Q: The target is a cupin type-2 domain-containing protein: MNKSPINKSDIHPINPLKGVYRKTLIYNDSVMLCHFTLEKNANIPMHSHKENQIGYVIKGQIKFLTDDNEFIVKEGDSYIFNSNEKHGALILENAEIIDIFNPSRQDYI

The starting binder is a nanobody, numbered sequentially along its chain: QLQLVESGGGLVQAGGSMRLSCAASRNIEYYTMGWHRQAPGKQRELVAKIYYGGTVYADSVKGRFTISRDNTKNTVYLQMNSLKVEDTAVYYCAANTVLSGEPYWGQGTQVTVSS

The two are predicted to dock like this:
């Protein structure tokens, strides 16, 4: 785990997928805060993970996909994906979001 | 199931160089690939990771080791230069989907650095 405060300008982004840039900002064993910069047309394939995920859209537009549904989020919207819920995303407009995971994603450290 | 097979390990003198290879059984384009190592009596530790756009190295190997990938050959490499006795370990290739947390592991290849 790391110490407060953390400014995103001090974190180098990880580029795990084309058009997807992650900054793991601050975390302990139970919660993790991440910032993402997402380029228009980036595709996040359907996937799942054990960690619960909630998010907030700082700017832009994202189409989220689940097994049974799809929905668009924009600036000010919040979303949740429960443990092991399959989800994917298509970035409709250049976006910034924050995601919070519970428990912390060890693969993001 | 993704299978990973390491090769290229062996005995090398301190100050020498060695290149490890990790062959994957299928396309690795959407995987974060990495190398870990485990010395006798120690926990497995990260050596290097390679993402779509960038790499991360353990402090102990920065400037000496280089991770690279060739997606057309489904292969990841670890170039190890200026080897030290403390680099002696079993080296494991690892793969995560960039979106899921549980890694796939190879069976490991021994690197022994003699003084």
């Amino acid at each position: 785990m790391n110490k407060s405060p953390i400014n995103k300008s001090d974190i180098h982004p990880i580029n795990p997928l084309k058009g997807v840039y992650r900054k793991t900002l601050i975390y302990n064993d139970s919660v993790m805060l991440c910032h993402f910069t997402l380029e228009k047309n980036a595709n996040i394939p359907m996937h799942s993970h054990k960690e619960n995920q909630i998010g907030y859209v700082i700017k832009g537009q994202i189409k989220f996909l689940t097994d049974d549904n799809e929905f668009i989020v924009k600036e000010g919207d919040s979303y949740i994906f429960n443990s092991n819920e399959k989800h994917g995303a298509l970035i409709l407009e250049n976006a910034e979001i924050i995601d919070i995971f519970n428990p912390s994603r060890q693969d993001y450290i | 199931q993704l299978q990973l097979v390491e090769s290229g390990g062996g005995l090398v003198q301190a100050g020498g160089s060695m290149r490890l290879s990790c062959a994957a059984s299928r396309n690795i384009e959407y995987y974060t690939m990495g190398w870990h190592r485990q010395a006798p009596g120690k926990q497995r530790e990260l050596v290097a990771k390679i993402y779509y756009g960038g790499t991360v190295y353990a402090d102990s190997v920065k400037g000496r080791f280089t991770i690279s990938r060739d997606n057309t050959k489904n292969t990841v490499y670890l170039q190890m230069n200026s080897l030290k006795v403390e680099d002696t370990a079993v080296y494991y290739c690892a793969a995560n989907t960039v979106l899921s947390g549980e890694p796939y592991w190879g069976q490991g290849t021994q690197v022994t650095v003699s003084s």

A: Every structure and outcome here reflects a prediction of the interface, not a laboratory measurement.

Q: How does Y52F, in the binder's CDR2, compare with the starting design?

A: It is computed to be unfavorable, so the starting design remains the reference, the best design so far. Phenylalanine keeps the aromatic ring and drops the hydroxyl. Neither design has a reliable placement on the target, so the cost cannot be traced to a contact.

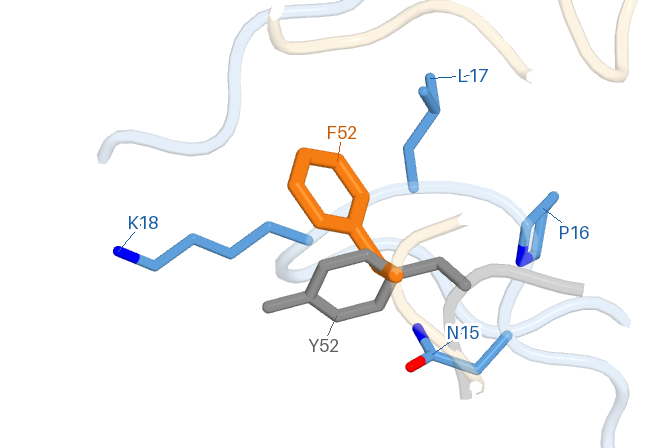
Binder change Y52F near target N15, P16, L17 and K18, with the old side chain gray, the new one orange and target residues blue. Here and below, any dashes link polar atoms that lie close in one sampled model; the text counts only contacts that most of the models share.

Q: What about V98M, in CDR3?

A: It is expected to make little difference, and the reference keeps valine. Methionine is longer and more flexible but still hydrophobic. The binding arrangement is uncertain with either residue.

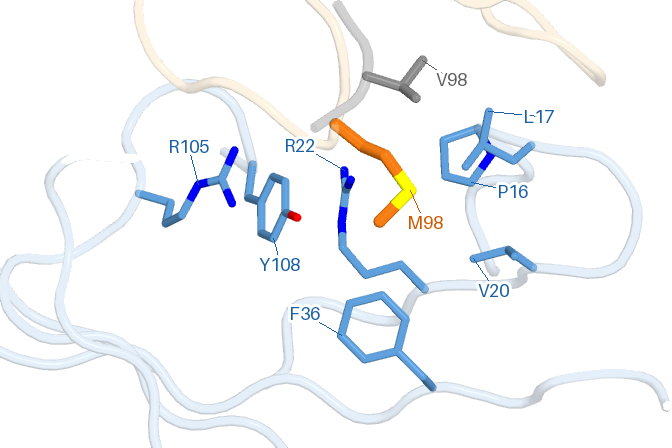
Binder change V98M with target residues including P16, L17, R105 and Y108.

Q: And G101P, further along that loop?

A: This change is expected to hurt and is dropped. Proline restricts a backbone that glycine leaves free, which might matter to the loop, but there is no dependable pose to check that against.

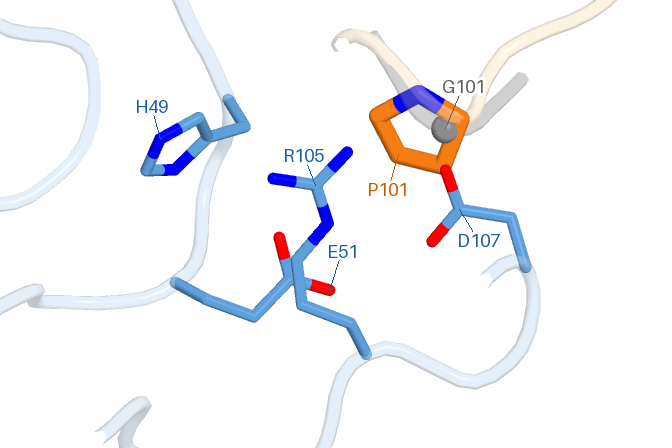
Binder change G101P beside target H49, E51, R105 and D107.

Q: What happens with Y51R+L99Y, spanning CDR2 and CDR3?

A: The pair is computed to be unfavorable. A positive charge replaces a ring at position 51, and a larger ring with a polar tip replaces leucine at 99. The interface stays unresolved, and neither change can be blamed alone.

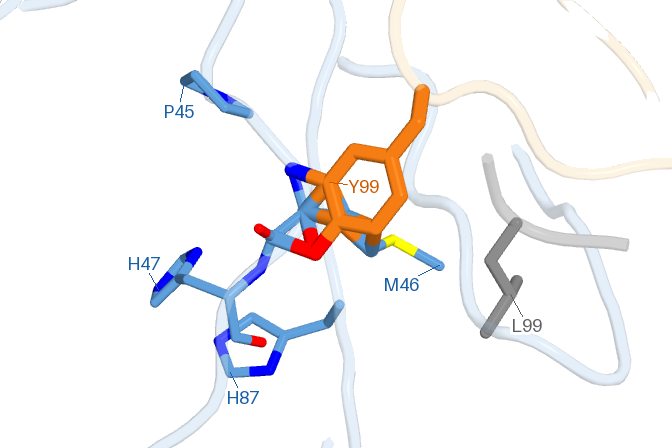
Binder change L99Y near target P45, M46, H47 and H87, with the old binder overlaid on the new pose.

Q: How does G101A fare in CDR3?

A: It is expected to hurt, although it adds only a methyl group. With both alanine and proline falling behind, glycine's flexibility or small size may be useful here. No trustworthy contacts are available to confirm that.

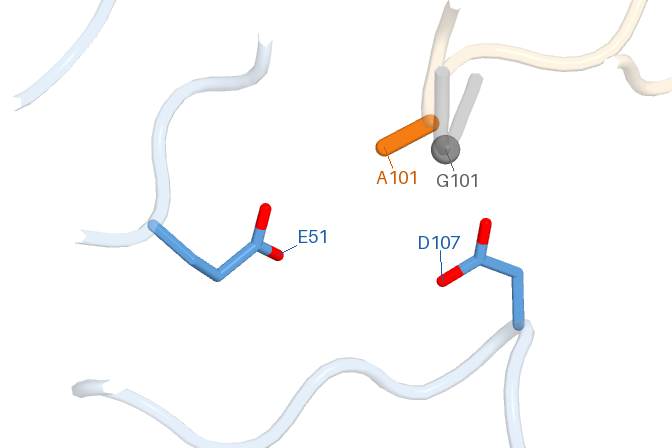
Binder change G101A beside target E51 and D107.

Q: What does G53L do in CDR2?

A: It is computed to be unfavorable, leaving the starting design as the reference. Leucine adds hydrophobic bulk and narrows the backbone's options, but the binder's placement is too uncertain to say whether either is the cause.

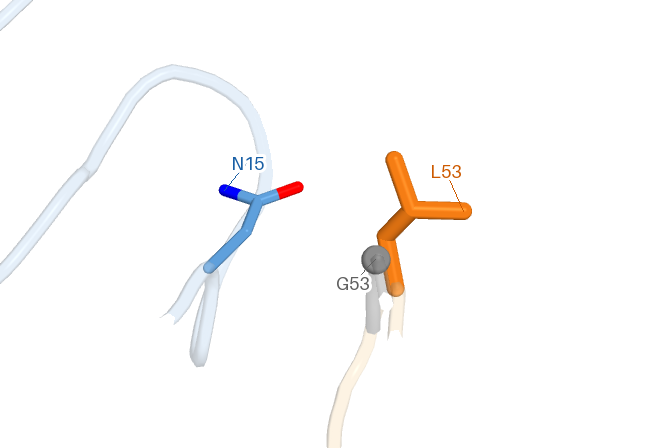
Binder change G53L next to target N15.

Q: What about L99F+E102D, both in CDR3?

A: This mutant is computed to be favorable and becomes the reference. Where the start has no settled pose, there is now a defined one. Binder F99 rests against target L17, V20, I44 and H47, with a backbone hydrogen bond to R105. Binder D102, a shorter acid than glutamate, makes no consistent target contact. A phenyl ring plausibly suits that largely hydrophobic patch, but D102 could act through loop shape, so the credit belongs to the pair.

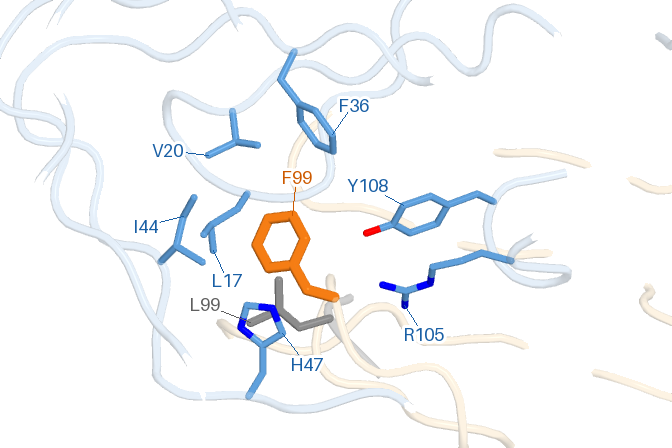
Binder change L99F among target residues including L17, V20, I44, H47 and R105.

Q: From there, how does Y52F+F99Y do?

A: It is expected to hurt badly. In the reference, binder Y52 lies against target L17 and K18, and its backbone hydrogen-bonds to that of target N15. The mutant has no reliable placement. A new hydroxyl at 99 might be awkward among hydrophobic neighbors, but removing the one at 52 is already unfavorable in the starting design, so both may contribute.

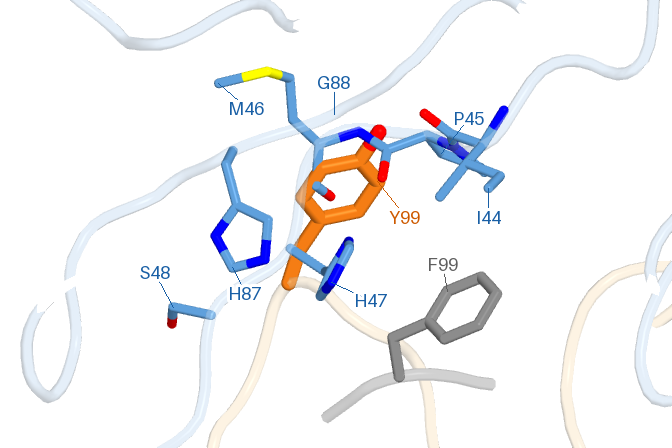
Binder change F99Y near target I44, P45, M46 and H47, with the mutant overlaid on the earlier design's pose.

Q: And Y52R by itself?

A: That is computed to be strongly unfavorable, and the defined pose is lost. Arginine replaces the ring lying against target L17 and K18 with a flexible, positively charged chain. Poorer packing and repulsion from K18 are both plausible reasons.

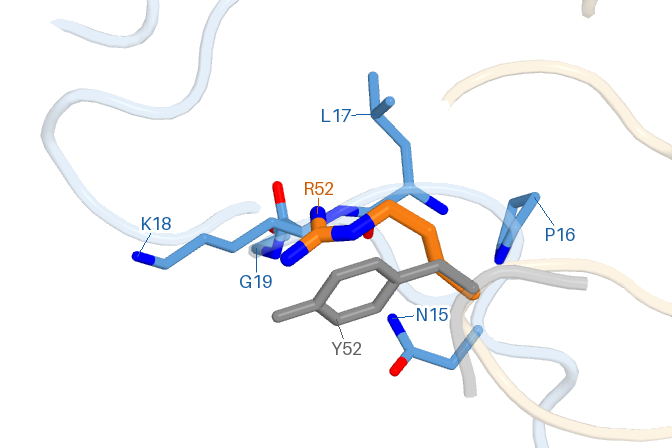
Binder change Y52R near target N15, P16, L17, K18 and G19, with the mutant overlaid on the earlier design's pose.

Q: What comes of T55S, also in CDR2?

A: It is expected to help, and it joins L99F+E102D in the reference. Serine keeps threonine's hydroxyl and loses its methyl group. Neither residue consistently touches the target, so the contacts do not explain the gain.

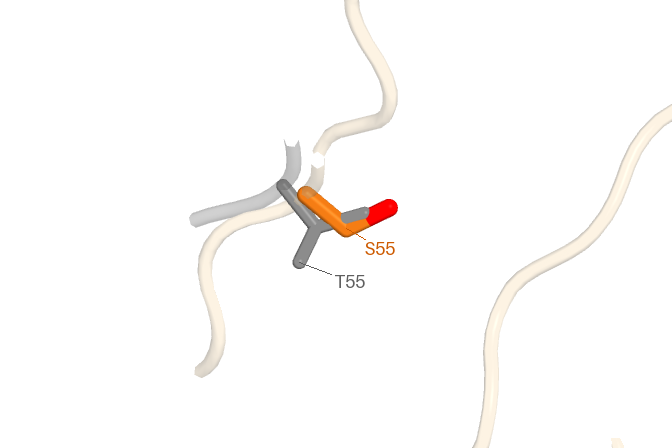
Binder change T55S, with no target residue close enough to be drawn.

Q: How about Y30M+G53F, in CDR1 and CDR2?

A: Together they are expected to hurt a great deal. In the reference, binder Y30 sits against target L17 and P45, while binder G53 forms a backbone-to-backbone hydrogen bond with target N15. The mutant cannot be placed with confidence. Losing a flat packing surface at 30 or crowding the backbone at 53 could each be responsible.

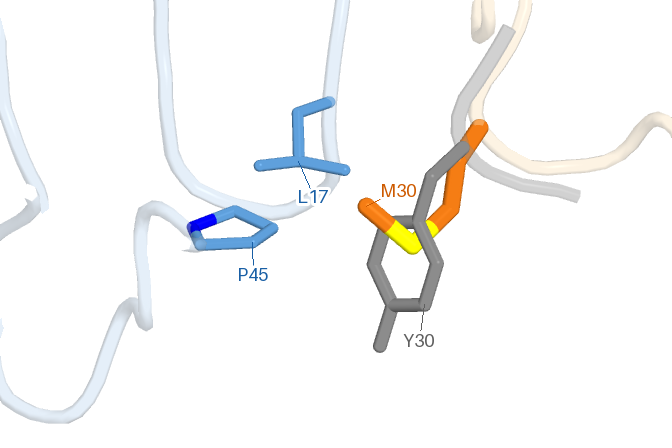
Binder change Y30M beside target L17 and P45.

Q: What is the outcome for Y52M?

A: It is computed to be strongly unfavorable. The reference tyrosine lies along target N15, L17 and K18 and shares a backbone hydrogen bond with N15, whereas methionine leaves the pose uncertain. Since methionine is uncharged, this suggests that the position needs the ring's shape and that hydrophobicity alone is insufficient.

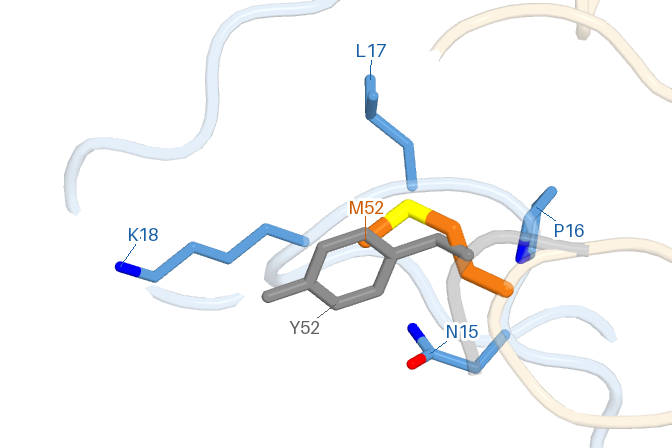
Binder change Y52M with target N15, P16, L17 and K18.

Q: What happens with T97N+F99L in CDR3?

A: This mutant is computed to be strongly favorable and is the new reference. Binder N97 grazes target R105 and D107, where threonine has no consistent contact. Position 99, leucine again, keeps target H47 and the backbone hydrogen bond to R105, but exchanges L17, V20 and I44 for P45.

Other contacts shift too. Binder K49 moves its hydrogen bond from the backbone of target D107 to that of I109, binder N96 settles against target D107, and binder S100 loses its hydrogen bond to the backbone of target S48. The gain may come from this broader reseating, and neither change can be credited separately.

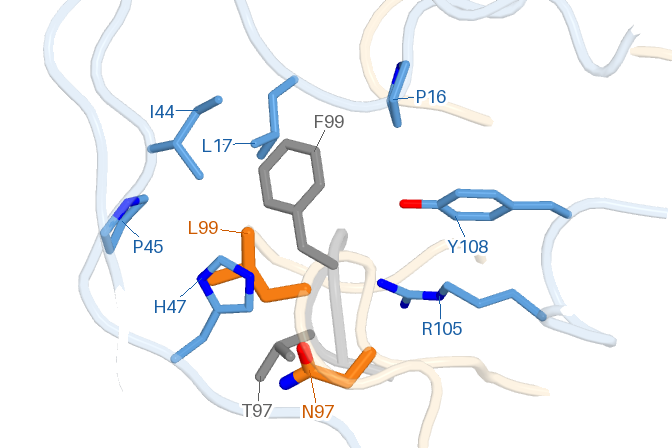
Binder changes T97N+F99L with target residues including L17, I44, P45, H47 and R105.

Q: How does Y52L do on that reference?

A: It is expected to hurt severely. Leucine keeps the backbone hydrogen bond with target N15 and still meets N15, L17 and K18, but it loses tyrosine's contact with P16. A short, branched side chain probably covers this target loop less well than a flat ring.

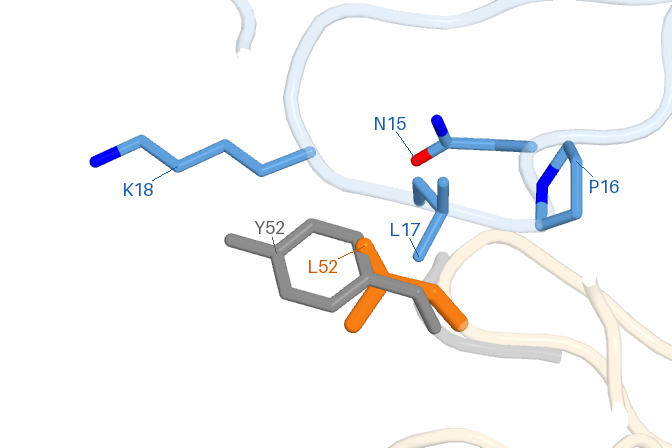
Binder change Y52L alongside target N15, P16, L17 and K18.

Q: And Y30V+G101H, in CDR1 and CDR3?

A: The combination is computed to be strongly unfavorable. Binder V30 still touches target L17 and P45, as tyrosine does. Binder G101 only brushes target R105 and D107, whereas H101 presses against D107 and hydrogen-bonds to it. Binder L99 also picks up target L17 and I44.

However, binder K49 loses its bond to the backbone of target I109, and binder N96 loses contact with target D107. Histidine may displace a better arrangement, or valine may be too small to stand in for the ring. New contacts evidently do not guarantee a better prediction.

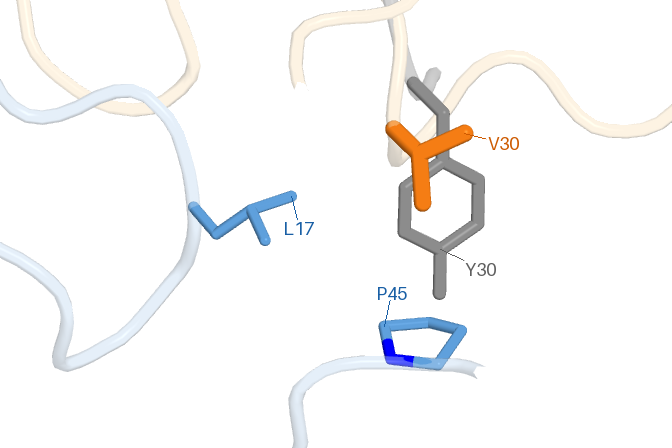
Binder change Y30V next to target L17 and P45.

Q: What does Y52W do?

A: It is expected to hurt, though less than leucine does. Tryptophan retains the backbone bond with target N15 and the packing against N15, L17 and K18. Contact with target P16 disappears, as does the bond from binder K49 to target I109. The larger ring system may supply a useful flat face while shifting how the binder sits.

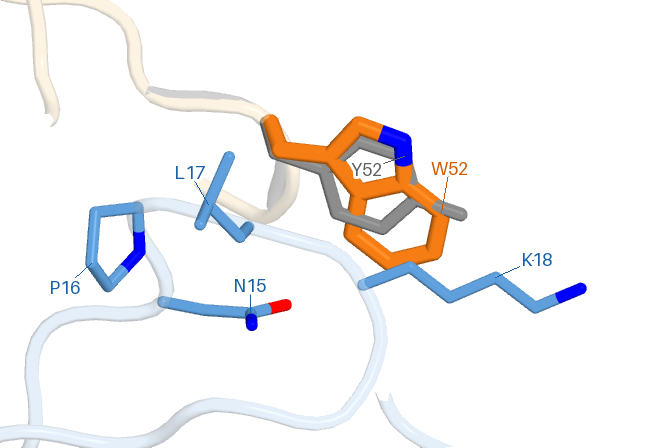
Binder change Y52W near target N15, P16, L17 and K18.

Q: What about G53F+G101N, in CDR2 and CDR3?

A: That mutant is computed to be highly unfavorable. In the reference, binder G53 bonds to the backbone of target N15, and binder G101 lightly touches target R105 and D107. With both replaced, no dependable pose remains. This fits a need for small or flexible residues at these sites, though their effects cannot be separated here.

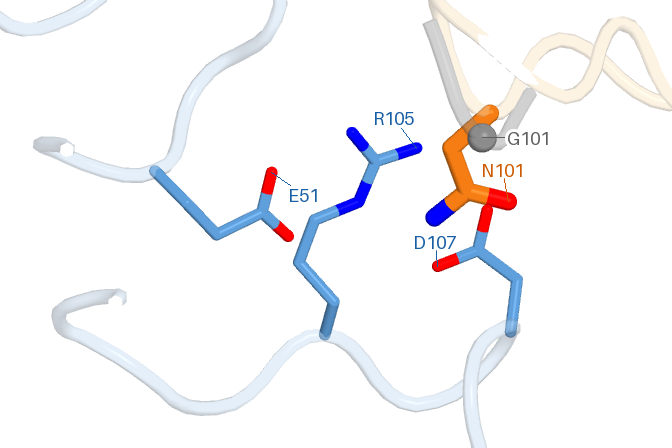
Binder change G101N beside target E51, R105 and D107.

Q: How does Y52F+G53S fare in CDR2?

A: It is expected to hurt, so the reference stands. Binder F52 keeps tyrosine's contacts with target N15, P16, L17 and K18. Both positions keep their backbone bonds with N15, and binder S53 adds a further hydrogen bond to it. These contacts do not account for the decline, although it agrees with the other substitutions at both positions.

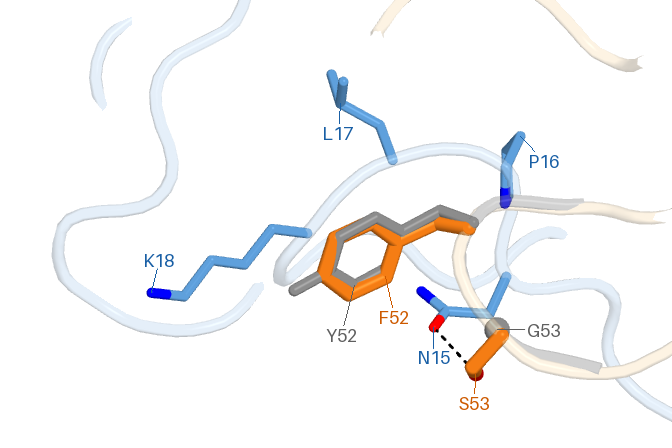
Binder changes Y52F+G53S with target N15, P16, L17 and K18.

Q: Which design is best overall?

A: It is the one carrying T55S+T97N+E102D, with position 99 back at its original leucine. It is computed to be far more favorable than the start, and its interface is predicted with confidence. Its sequence is: QLQLVESGGGLVQAGGSMRLSCAASRNIEYYTMGWHRQAPGKQRELVAKIYYGGSVYADSVKGRFTISRDNTKNTVYLQMNSLKVEDTAVYYCAANNVLSGDPYWGQGTQVTVSS

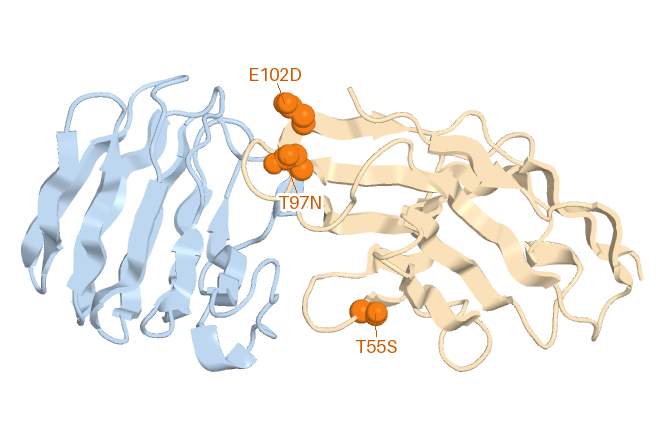
The whole final complex, with the target pale blue, the binder pale orange and side chains that differ from the start as orange spheres.

Q: What does this target want from a binder?

A: The predictions favor aromatic and hydrophobic cover for the target loop from I14 to K18, together with backbone hydrogen bonds from binder Y52 and G53 to target N15. Binder Y52 spans target N15 to K18, and tyrosine is preferred there over phenylalanine, tryptophan, leucine, methionine and arginine. Around it, binder Y51 meets target I14, binder V98 meets target P16 and L17, and binder Y30 bridges target L17 and P45. The case for rings at 30 and 51 is less certain, since those positions change only in pairs.

Across the rest of the site, the favored design sets hydrophobic binder L99 against target P45 and H47, with a backbone bond to R105. Polar residues complete the interface, with binder N96 against target D107 and binder K49 bonded to the backbone of target I109. Binder S55, N97 and D102 belong to the favored combination despite little or no direct contact.

The predictions argue against replacing binder Y52 or the glycines at 53 and 101, even when a replacement adds a hydrogen bond. Tyrosine at 99 also appears only in unfavorable pairs.